The chemical problem on this bacterial glutaredoxin is a mixed surface. Methionine and valine side chains lie among charged and polar groups, beside loop backbone that offers hydrogen bonds, so an antibody Fv has to cover the greasy parts without leaving buried polar atoms unpaired. All structures and outcomes here are computed rather than measured, with the effect of each mutation inferred from the predicted interface.

Target sequence: MTVKVYSTPTCPWCDRVKKYLGELGVEFEEVDVSADRAAAMEMVRKTHQMGVPVVEIGDRFIVGYNPEAIEEALRAESLL

Starting Fv: VH: EVQLVQSGAEVKKPGASVKVSCKASGYTFTNYGMHWVRQAPGQGLEWIGGIILLIDEPIYRRKFQGRVTMTADTSTSTVYMELSSLRSEDTAVYYCARDYAGSLSYWGQGTLVTVSS VL: DVQVTQSPSSLSASVGDRVTITCRSSQSPDDSSDEIRISWYLHKPGKAPQLLIYEISKRASGVPDRFSGSGSGTDFTLTISSLQPEDFATYYCMQIYNFLYTFGQGTKVEIK

The predicted pose of the binder on its target:
């Protein structure tokens, strides 16, 4: 069970999501979708949209910088 | 502020091609998808295709497969749509629109393409 | 392949009326699919379309709260709780499924 952040190297909103997770003390994996076509396509399929950031927590995919949704998903997975 | 600015109106003959540009500003260009939508006179909105700029991957509506090409120039933050073998029914206003969260929240001003015999 | 059908195709209503537009997808969810997502757009002649509702029920920034969206499965609804003079327009739903984006045929709302 892993928290994943779908991101690119040049993504200010991705940086903000990662900083926020760090402030919460939550460990996460980074997935660079610009370097991993299969991951990019899976992200698009799961979220029905073509942009980053996306945060995967359990079975939830949270689009964009959304602290409320991120915290709710983290609590549901007992990571907060 | 997010802006999408399209190239100007075009008049073409049947059998020709047209290339419409859409220049984006106000955000990181490659982090979002871009779509092309048209509206022919008296008709509804029709999705033509889009491009996943993260991986430079176009996806086209089957109807347009073989006649449309969507490309991007990251150095100028510009997406292009080229439509070939033009017919009178391709007369329409063509829009670019940015993908985010399963929606098309930012739209270009539209480009009228007129195909006349 | 997928068809997205709006009902009604047109309607006339008075200012203050509650207006309901439905959107139905011919796509059946399968075992590998997530839910079908719908967004709603307002389109006036000579202007670019305007996003009203995304992710089925979320209002876009600056959209008045008289606009609401609902639905699940293959059936979705846009509601205008109290029609205003500026709401004269054609309304479109758009389905997103399996990398494809499909507009409904549109619903023209005319004010009496």
């Amino acid at each position: 069970m892993t928290v994943k952040v779908y991101s690119t190297p040049t993504c200010p909103w991705c940086d903000r999501v990662k900083k926020y997770l760090g402030e919460l003390g939550v460990e996460f994996e980074e997935v660079d979708v610009s370097a991993d076509r299969a991951a990019a396509m899976e992200m698009v399929r799961k979220t029905h949209q073509m942009g980053v950031p996306v945060v995967e927590i359990g079975d939830r995919f949270i689009v964009g910088y959304n602290p409320e949704a991120i915290e709710e998903a983290l609590r549901a997975e007992s990571l907060l | 502020e997010v802006q999408l600015v399209q190239s100007g109106a075009e008049v073409k003959k049947p059998g020709a091609s047209v290339k419409v540009s859409c220049k984006a500003s106000g955000y990181t260009f490659t982090n979002y998808g871009m779509h092309w939508v048209r509206q022919a006179p008296g008709q509804g909105l029709e999705w033509i295709g889009g491009i996943i700029l993260l991986i430079d991957e176009p996806i086209y509506r089957r109807k347009f497969q073989g006649r449309v090409t969507m490309t991007a120039d990251t150095s100028t933050s510009t997406v292009y749509m080229e439509l070939s073998s033009l017919r009178s029914e391709d007369t329409a206003v063509y829009y670019c629109a940015r993908d985010y969260a399963g929606s098309l929240s930012y739209w270009g001003q539209g480009t009228l393409v007129t195909v006349s015999s | 392949d997928v068809q997205v059908t709006q009902s009604p195709s047109s309607l006339s209503a008075s200012v203050g009326d509650r207006v309901t537009i439905t959107c139905r997808s011919s796509q059946s969810p399968d075992d590998s699919s997530d839910e079908i997502r719908i967004s709603w757009y307002l389109h006036k002649p000579g202007k670019a379309p305007q996003l009203l509702i995304y992710e089925i029920s979320k209002r876009a920034s600056g959209v008045p709260d008289r606009f609401s969206g609902s639905g699940s499965g293959t059936d979705f609804t846009l509601t205008i709780s109290s029609l205003q003079p500026e709401d004269f327009a054609t309304y479109y739903c758009m389905q997103i499924y399996n990398f494809l984006y499909t507009f409904g045929q549109g619903t023209k709302v005319e004010i009496k």

Binder residues carry H: or L: for the heavy or light chain, and unprefixed residues belong to the target. Numbering runs sequentially along each chain.

## Trial 1: H:L54I and L:N98D

Together, H:L54I and L:N98D are expected to help greatly, and both enter the working design. In CDR-H2, H:Leu54 rests against Val33 and Val52. Isoleucine keeps these partners and adds Thr8, Ser34 and Gly51, although nearby H:Ile52 lets go of Met41. Neither asparagine nor aspartate at L:98, in CDR-L3, makes steady contact. The β-branched isoleucine probably fits this patch better, but the paired mutations cannot be credited separately.

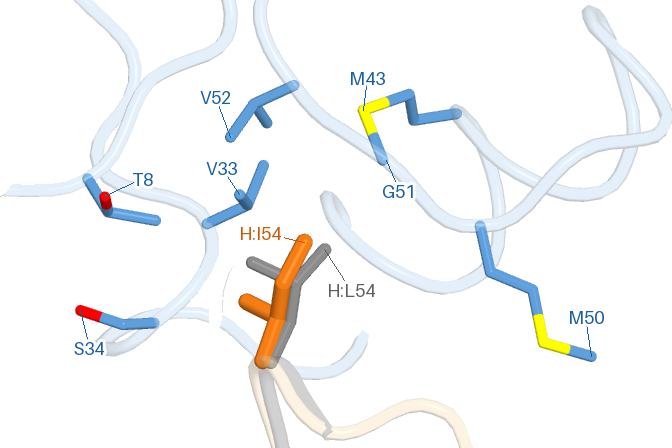
H:L54I, with the old side chain gray, the new one orange, and target residues Thr8, Val33, Ser34, Gly51 and Val52 among those in blue. Only one of the repeated predictions is pictured each time, with dashes for its possible hydrogen bonds; only those that persist from model to model count as bonds in the text.

## Trial 2: L:I96L

The isomer swap L:I96L is expected to hurt badly. Either side chain at this CDR-L3 position lies against His48. Elsewhere, H:Ile54 loses Thr8, while H:Ile52 regains Met41 and H:Gly102 forms a backbone hydrogen bond with His48. These contacts do not explain so large a penalty, though leucine's more distant branch point may be awkward here.

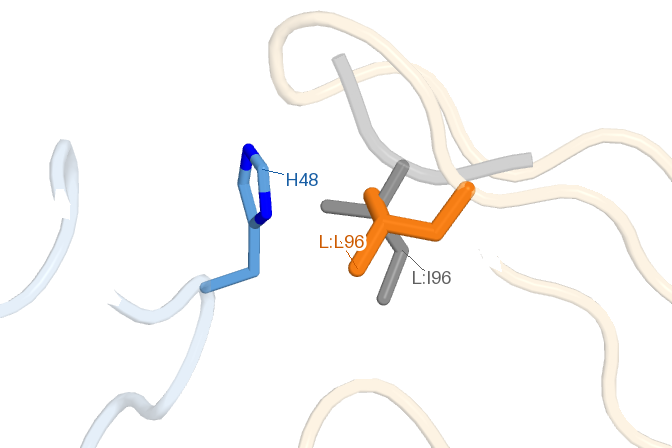
L:I96L beside the target's His48.

## Trial 3: H:G33A and H:I55L

Pairing H:G33A with H:I55L is expected to hurt severely. H:Gly33 in CDR-H1 only grazes Met50, whereas alanine presses against it. At H:55 in CDR-H2, leucine meets the same helical residues as isoleucine: Arg37, Ala40 and Met41. The losses are nearby, as H:Ile54 leaves Ser34 and Gly51, and H:Asp99 loses its hydrogen bond to the Met50 backbone. Either the added methyl or the altered branching could be displacing its neighbours.

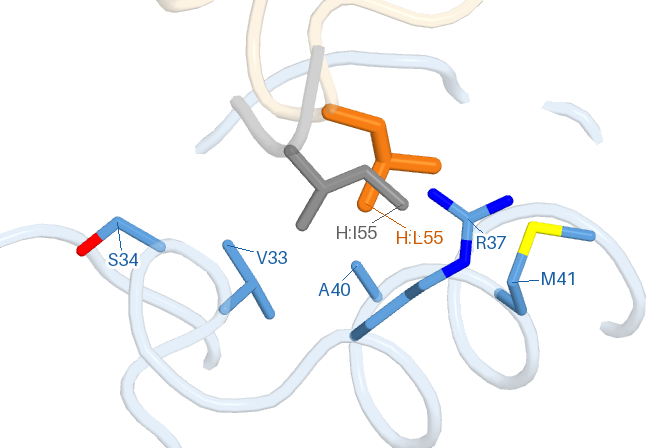
H:I55L with Val33, Ser34, Arg37, Ala40 and Met41.

## Trial 4: H:N31S and H:D99Y

This trial combines H:N31S and H:D99Y, and is expected to hurt a great deal. H:Asn31 in CDR-H1 hydrogen bonds to Thr8 and the Thr10 backbone, touches Cys11 and Val52, and pairs its main chain with that of Val52. The shorter serine retains only glancing contacts. In CDR-H3, H:Tyr99 still covers Gln49 and Met50 and reaches His48, but trades aspartate's bond to the Met50 backbone for one to the His48 backbone. Either change in hydrogen bonding could be costly.

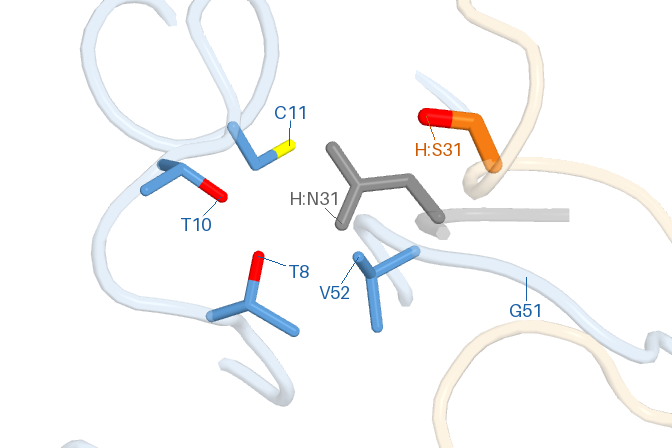
H:N31S near Thr8, Thr10, Cys11, Gly51 and Val52.

## Trial 5: H:N31E and L:D34N

H:N31E with L:D34N is expected to hurt. Glutamate preserves the contacts with Cys11 and Val52, including the main-chain pairing, but lacks asparagine's bonds to Thr8 and Thr10. That makes chemical sense, since a carboxylate cannot donate hydrogen bonds as an amide does. In CDR-L1, L:Asp34 hydrogen bonds to His48, while its replacement merely brushes Lys46. Each mutation removes polar contact, so the blame may be shared.

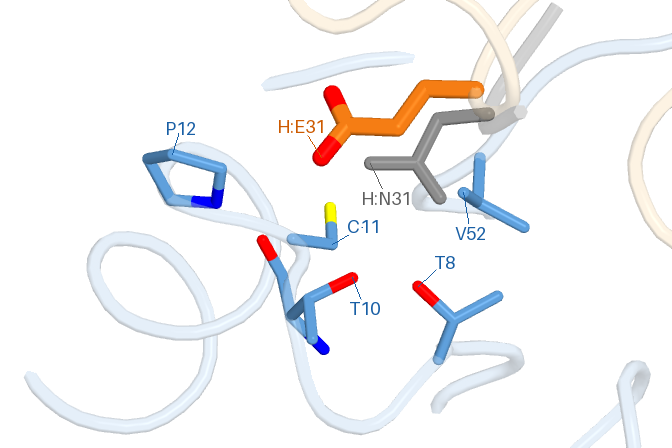
H:N31E with Thr8, Thr10, Cys11, Pro12 and Val52.

## Trial 6: H:D99W

On its own, H:D99W is expected to hurt substantially. Like tyrosine, tryptophan spreads across His48, Gln49 and Met50, and bonds to the backbone of His48 instead of Met50. H:Gly33 gains a backbone bond with Met50, and L:Asp98 a salt bridge with Arg45, yet these do not compensate. The likely reading is that a bulky aromatic suits this loop poorly, however much of it the ring touches.

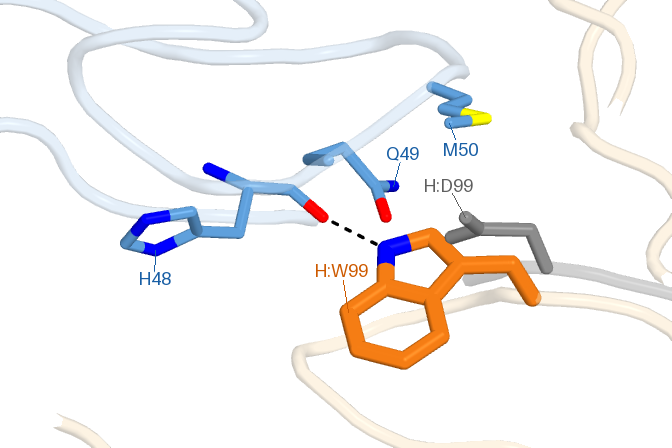
H:D99W against His48, Gln49 and Met50.

## Trial 7: H:A101R and L:R37Y

Little difference is expected from H:A101R plus L:R37Y, and neither is kept. H:Ala101 in CDR-H3 bonds to Gln49 through its backbone, which arginine does too while also reaching Val63. In CDR-L1, tyrosine lies against His48 as L:Arg37 does. Preserving these contacts may be why such different side chains are tolerated, although opposing effects could also cancel.

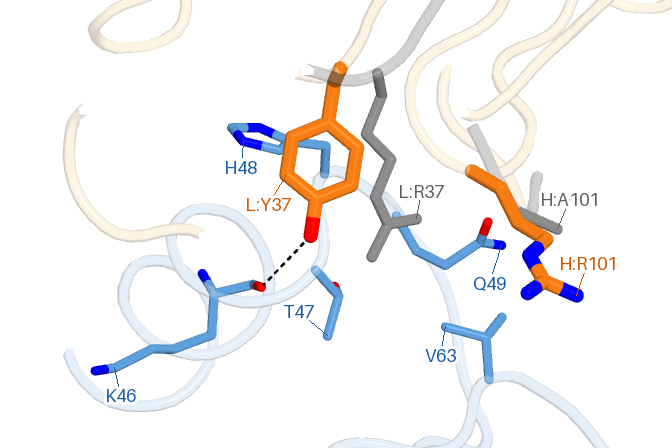
H:A101R and L:R37Y with Lys46, Thr47, His48, Gln49 and Val63.

## Trial 8: H:D99E and L:I96K

Introducing H:D99E alongside L:I96K is expected to hurt sharply. Here H:Glu99 touches Met50 but lacks aspartate's bond to its backbone and the contact with Gln49. L:Lys96 stays against His48 and adds a hydrogen bond to it. Meanwhile H:Asn31 abandons Thr8, Thr10 and Cys11 for new bonds to the Gly51 and Val52 backbone. Accommodating a long, charged lysine might shift the interface, but this trial cannot separate the mutations.

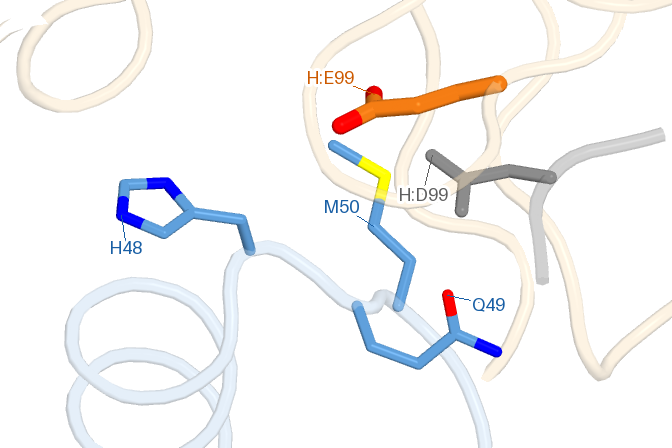
H:D99E beside His48, Gln49 and Met50.

## Trial 9: L:I96A and L:Y101H

The CDR-L3 mutations L:I96A and L:Y101H are expected to help, and both join the working design. Each side chain shrinks and nearly loses its partner, His48 for L:96 and Met50 for L:101. In return, main-chain hydrogen bonds appear from H:Gly33 to Met50, and from H:Gly102 and L:Glu35 to His48. Removing bulk plausibly lets this target loop settle against the antibody backbone, though either mutation might be responsible.

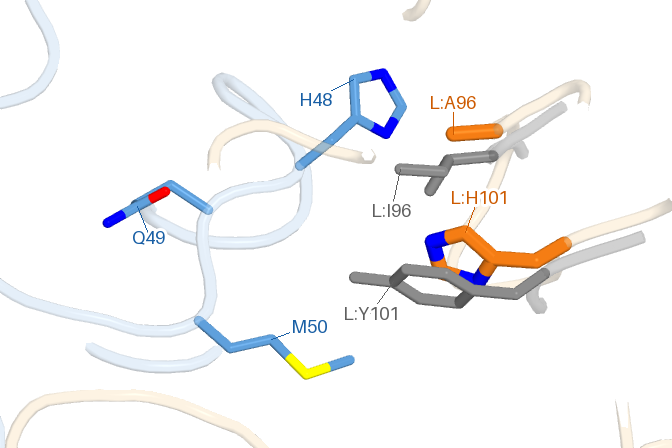
L:Y101H and L:I96A around His48, Gln49 and Met50.

## Trial 10: H:I54D and H:E57R

In CDR-H2, H:I54D and H:E57R are together expected to hurt heavily. The variant cannot be placed reliably on the target, so only the old contacts offer guidance. Aspartate would put a charge where H:Ile54 meets Val33 and Val52, and arginine would replace the salt bridge between H:Glu57 and Arg37 with a meeting of like charges. Either could disrupt the complex.

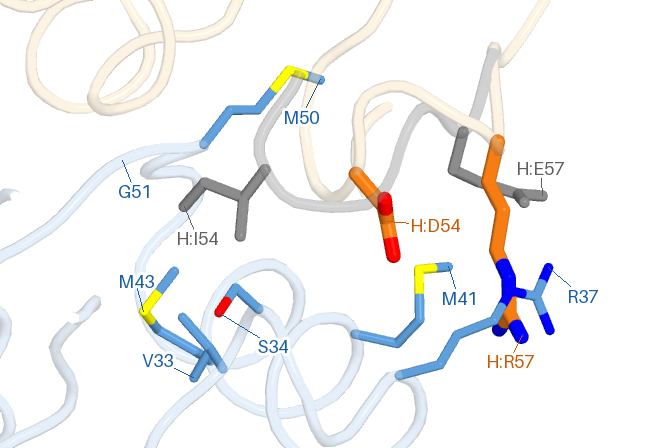
H:I54D and H:E57R laid onto the working design's pose, near Val33, Ser34, Arg37 and Met41.

## Trial 11: H:I52Y and H:I54V

The variant carrying H:I52Y and H:I54V is expected to hurt the interface considerably. H:Ile52 sits on Met50, and tyrosine extends that contact to Ala40 and Val44, bonding to the Ala40 backbone. Valine at H:54 holds Val33 and Ser34 but no longer reaches Thr8, Gly51 or Val52. The backbone bonds from H:Gly33 and H:Gly102 also disappear. The ring may act as a wedge, the valine may leave a gap, or both.

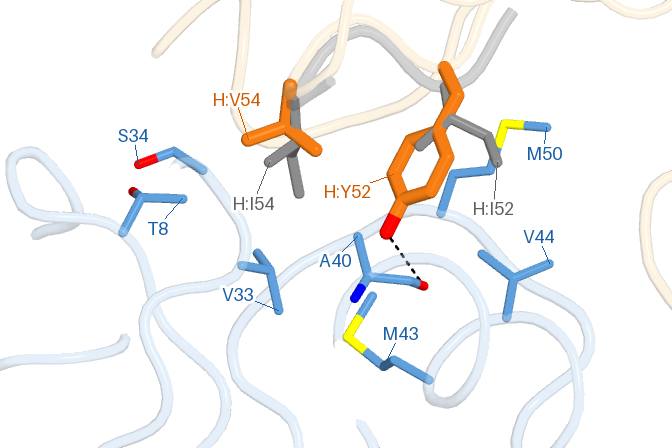
H:I54V and H:I52Y among Thr8, Val33, Ser34, Ala40, Val44 and Met50.

## Trial 12: H:I55W and L:A96L

H:I55W and L:A96L both add bulk, and are expected to hurt greatly. Tryptophan keeps Arg37 and Met41, gives up Ala40, and spreads over Ser34, Ala35 and Asp36, with a hydrogen bond to the Val33 backbone. Leucine restores the His48 contact that alanine scarcely makes. However, H:Gly33 and H:Asp99 lose their bonds to the Met50 backbone, which suggests crowding. Since L:Leu96 is already unfavorable in trial 2, the tryptophan's share is uncertain.

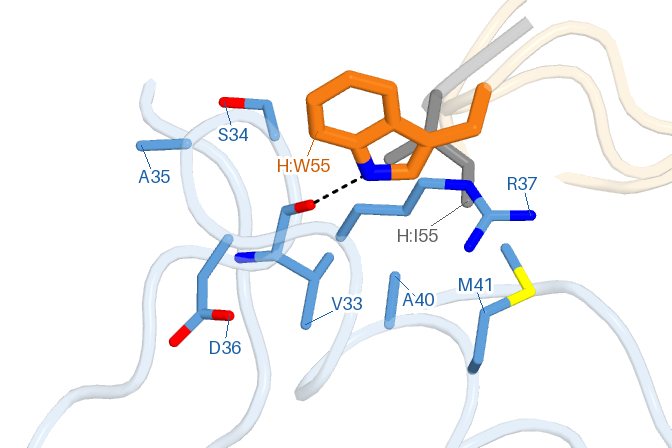
H:I55W alongside Val33 through Arg37, Ala40 and Met41.

## Trial 13: H:D99E and L:S33D

Combining H:D99E with L:S33D is expected to hurt. Glutamate keeps aspartate's hold on Met50, backbone bond included, and adds Gln49. In CDR-L1, L:Ser33 skims Arg45 and Lys46, but aspartate finds no steady partner despite those positive charges. His48 also loses its hydrogen bonds with H:Gly102, L:Asp34 and L:Glu35. An extra carboxylate may disturb an already acidic CDR-L1, though this pair alone cannot establish that.

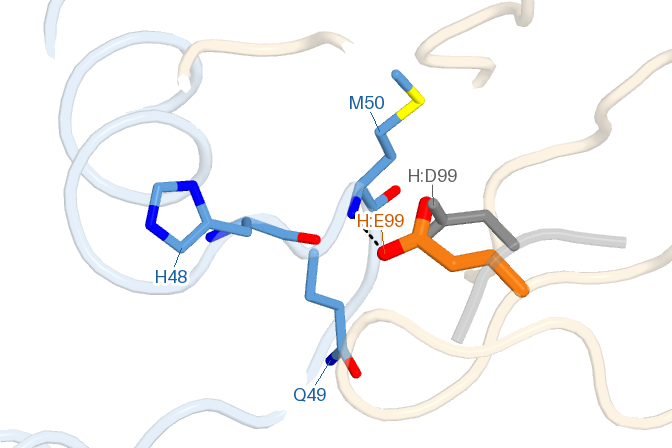
H:D99E with the target loop residues His48, Gln49 and Met50.

## Trial 14: H:I51V

H:I51V is expected neither to help nor to hurt appreciably, so the working design keeps isoleucine. Both residues at this CDR-H2 position make only marginal contact with Met50, and the other contacts are unchanged. The deleted methyl group seems to matter little to the interface.

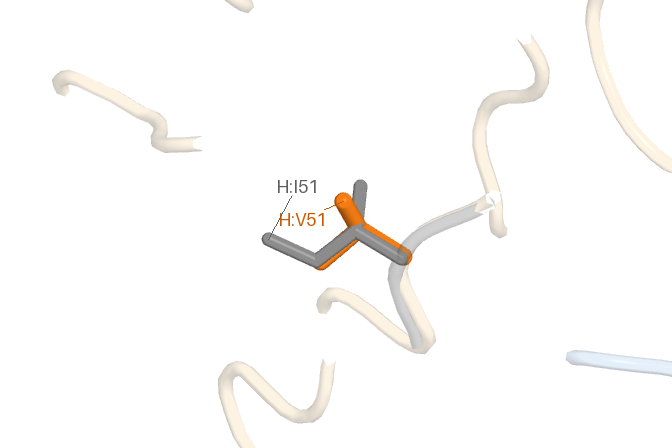
H:I51V, with no target residue close enough to be drawn.

## Trial 15: H:D99E

Made alone, H:D99E is expected to help, and it is carried forward. Glutamate retains the Met50 contact and backbone bond while reaching Gln49, presumably thanks to its extra methylene. L:Tyr97 now meets His48, and the L:Asp98 backbone bonds to it. The gain comes despite losing the bonds from H:Gly33 to Met50 and H:Ala101 to Gln49, and the contact of H:Tyr100 with Val63.

Trial 13 differs from this variant only by L:S33D, which identifies that mutation as the liability there. Suspicion in trial 8 likewise falls on L:I96K, less firmly because the background differs.

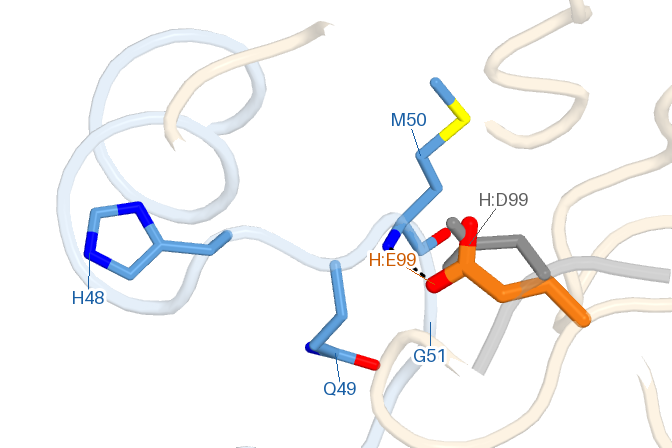
H:D99E next to His48, Gln49, Met50 and Gly51.

## The resulting design

The best design overall is that of trial 15, carrying H:L54I, H:D99E, L:I96A, L:N98D and L:Y101H. Together these are expected to help greatly relative to the start, and the interface is predicted with confidence.

Final Fv: VH: EVQLVQSGAEVKKPGASVKVSCKASGYTFTNYGMHWVRQAPGQGLEWIGGIILIIDEPIYRRKFQGRVTMTADTSTSTVYMELSSLRSEDTAVYYCAREYAGSLSYWGQGTLVTVSS VL: DVQVTQSPSSLSASVGDRVTITCRSSQSPDDSSDEIRISWYLHKPGKAPQLLIYEISKRASGVPDRFSGSGSGTDFTLTISSLQPEDFATYYCMQAYDFLHTFGQGTKVEIK

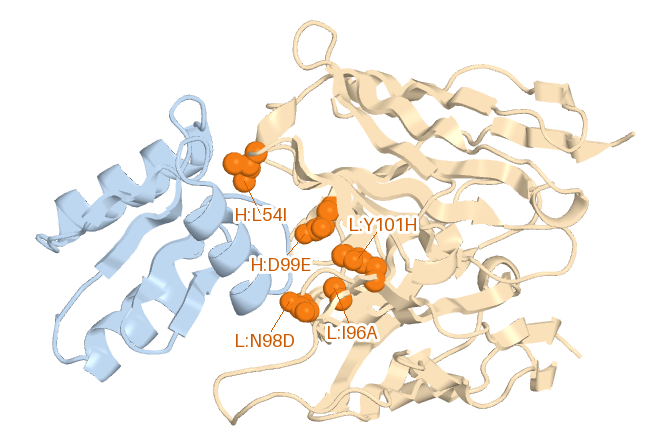
The whole final complex, with the target pale blue, the binder pale orange, and side chains that differ from the start as orange spheres.

## What this target wants from a binder

The predictions favor closely fitted aliphatic side chains in CDR-H2: H:Ile52 on Val44 and Met50, H:Ile54 on the patch around Val33 and Val52, and H:Ile55 on the helix, where H:Glu57 pairs with Arg37. For the loops, they favor an amide at H:31 to bond with Thr8 and Thr10, and a carboxylate at H:99, preferably glutamate, to meet the Met50 backbone.

In the light chain, L:Asp34, L:Arg37, L:Tyr97 and the L:Asp98 backbone surround His48, with the smaller pair L:Ala96 and L:His101 preferred nearby. H:His35 on Met50 and L:Phe99 on Met41, Val44 and Arg45 complete the interface, though neither is varied.

The clearest things to avoid are tryptophan at H:99, leucine at L:96 and aspartate at L:33. Paired mutations also argue, less directly, against replacing H:Asn31, adding aromatic bulk to CDR-H2 or altering its charges. Extra contact alone is a poor guide on this surface, where the predictions appear to favor side chains that fit while leaving the loop from His48 to Val52 room to hydrogen bond.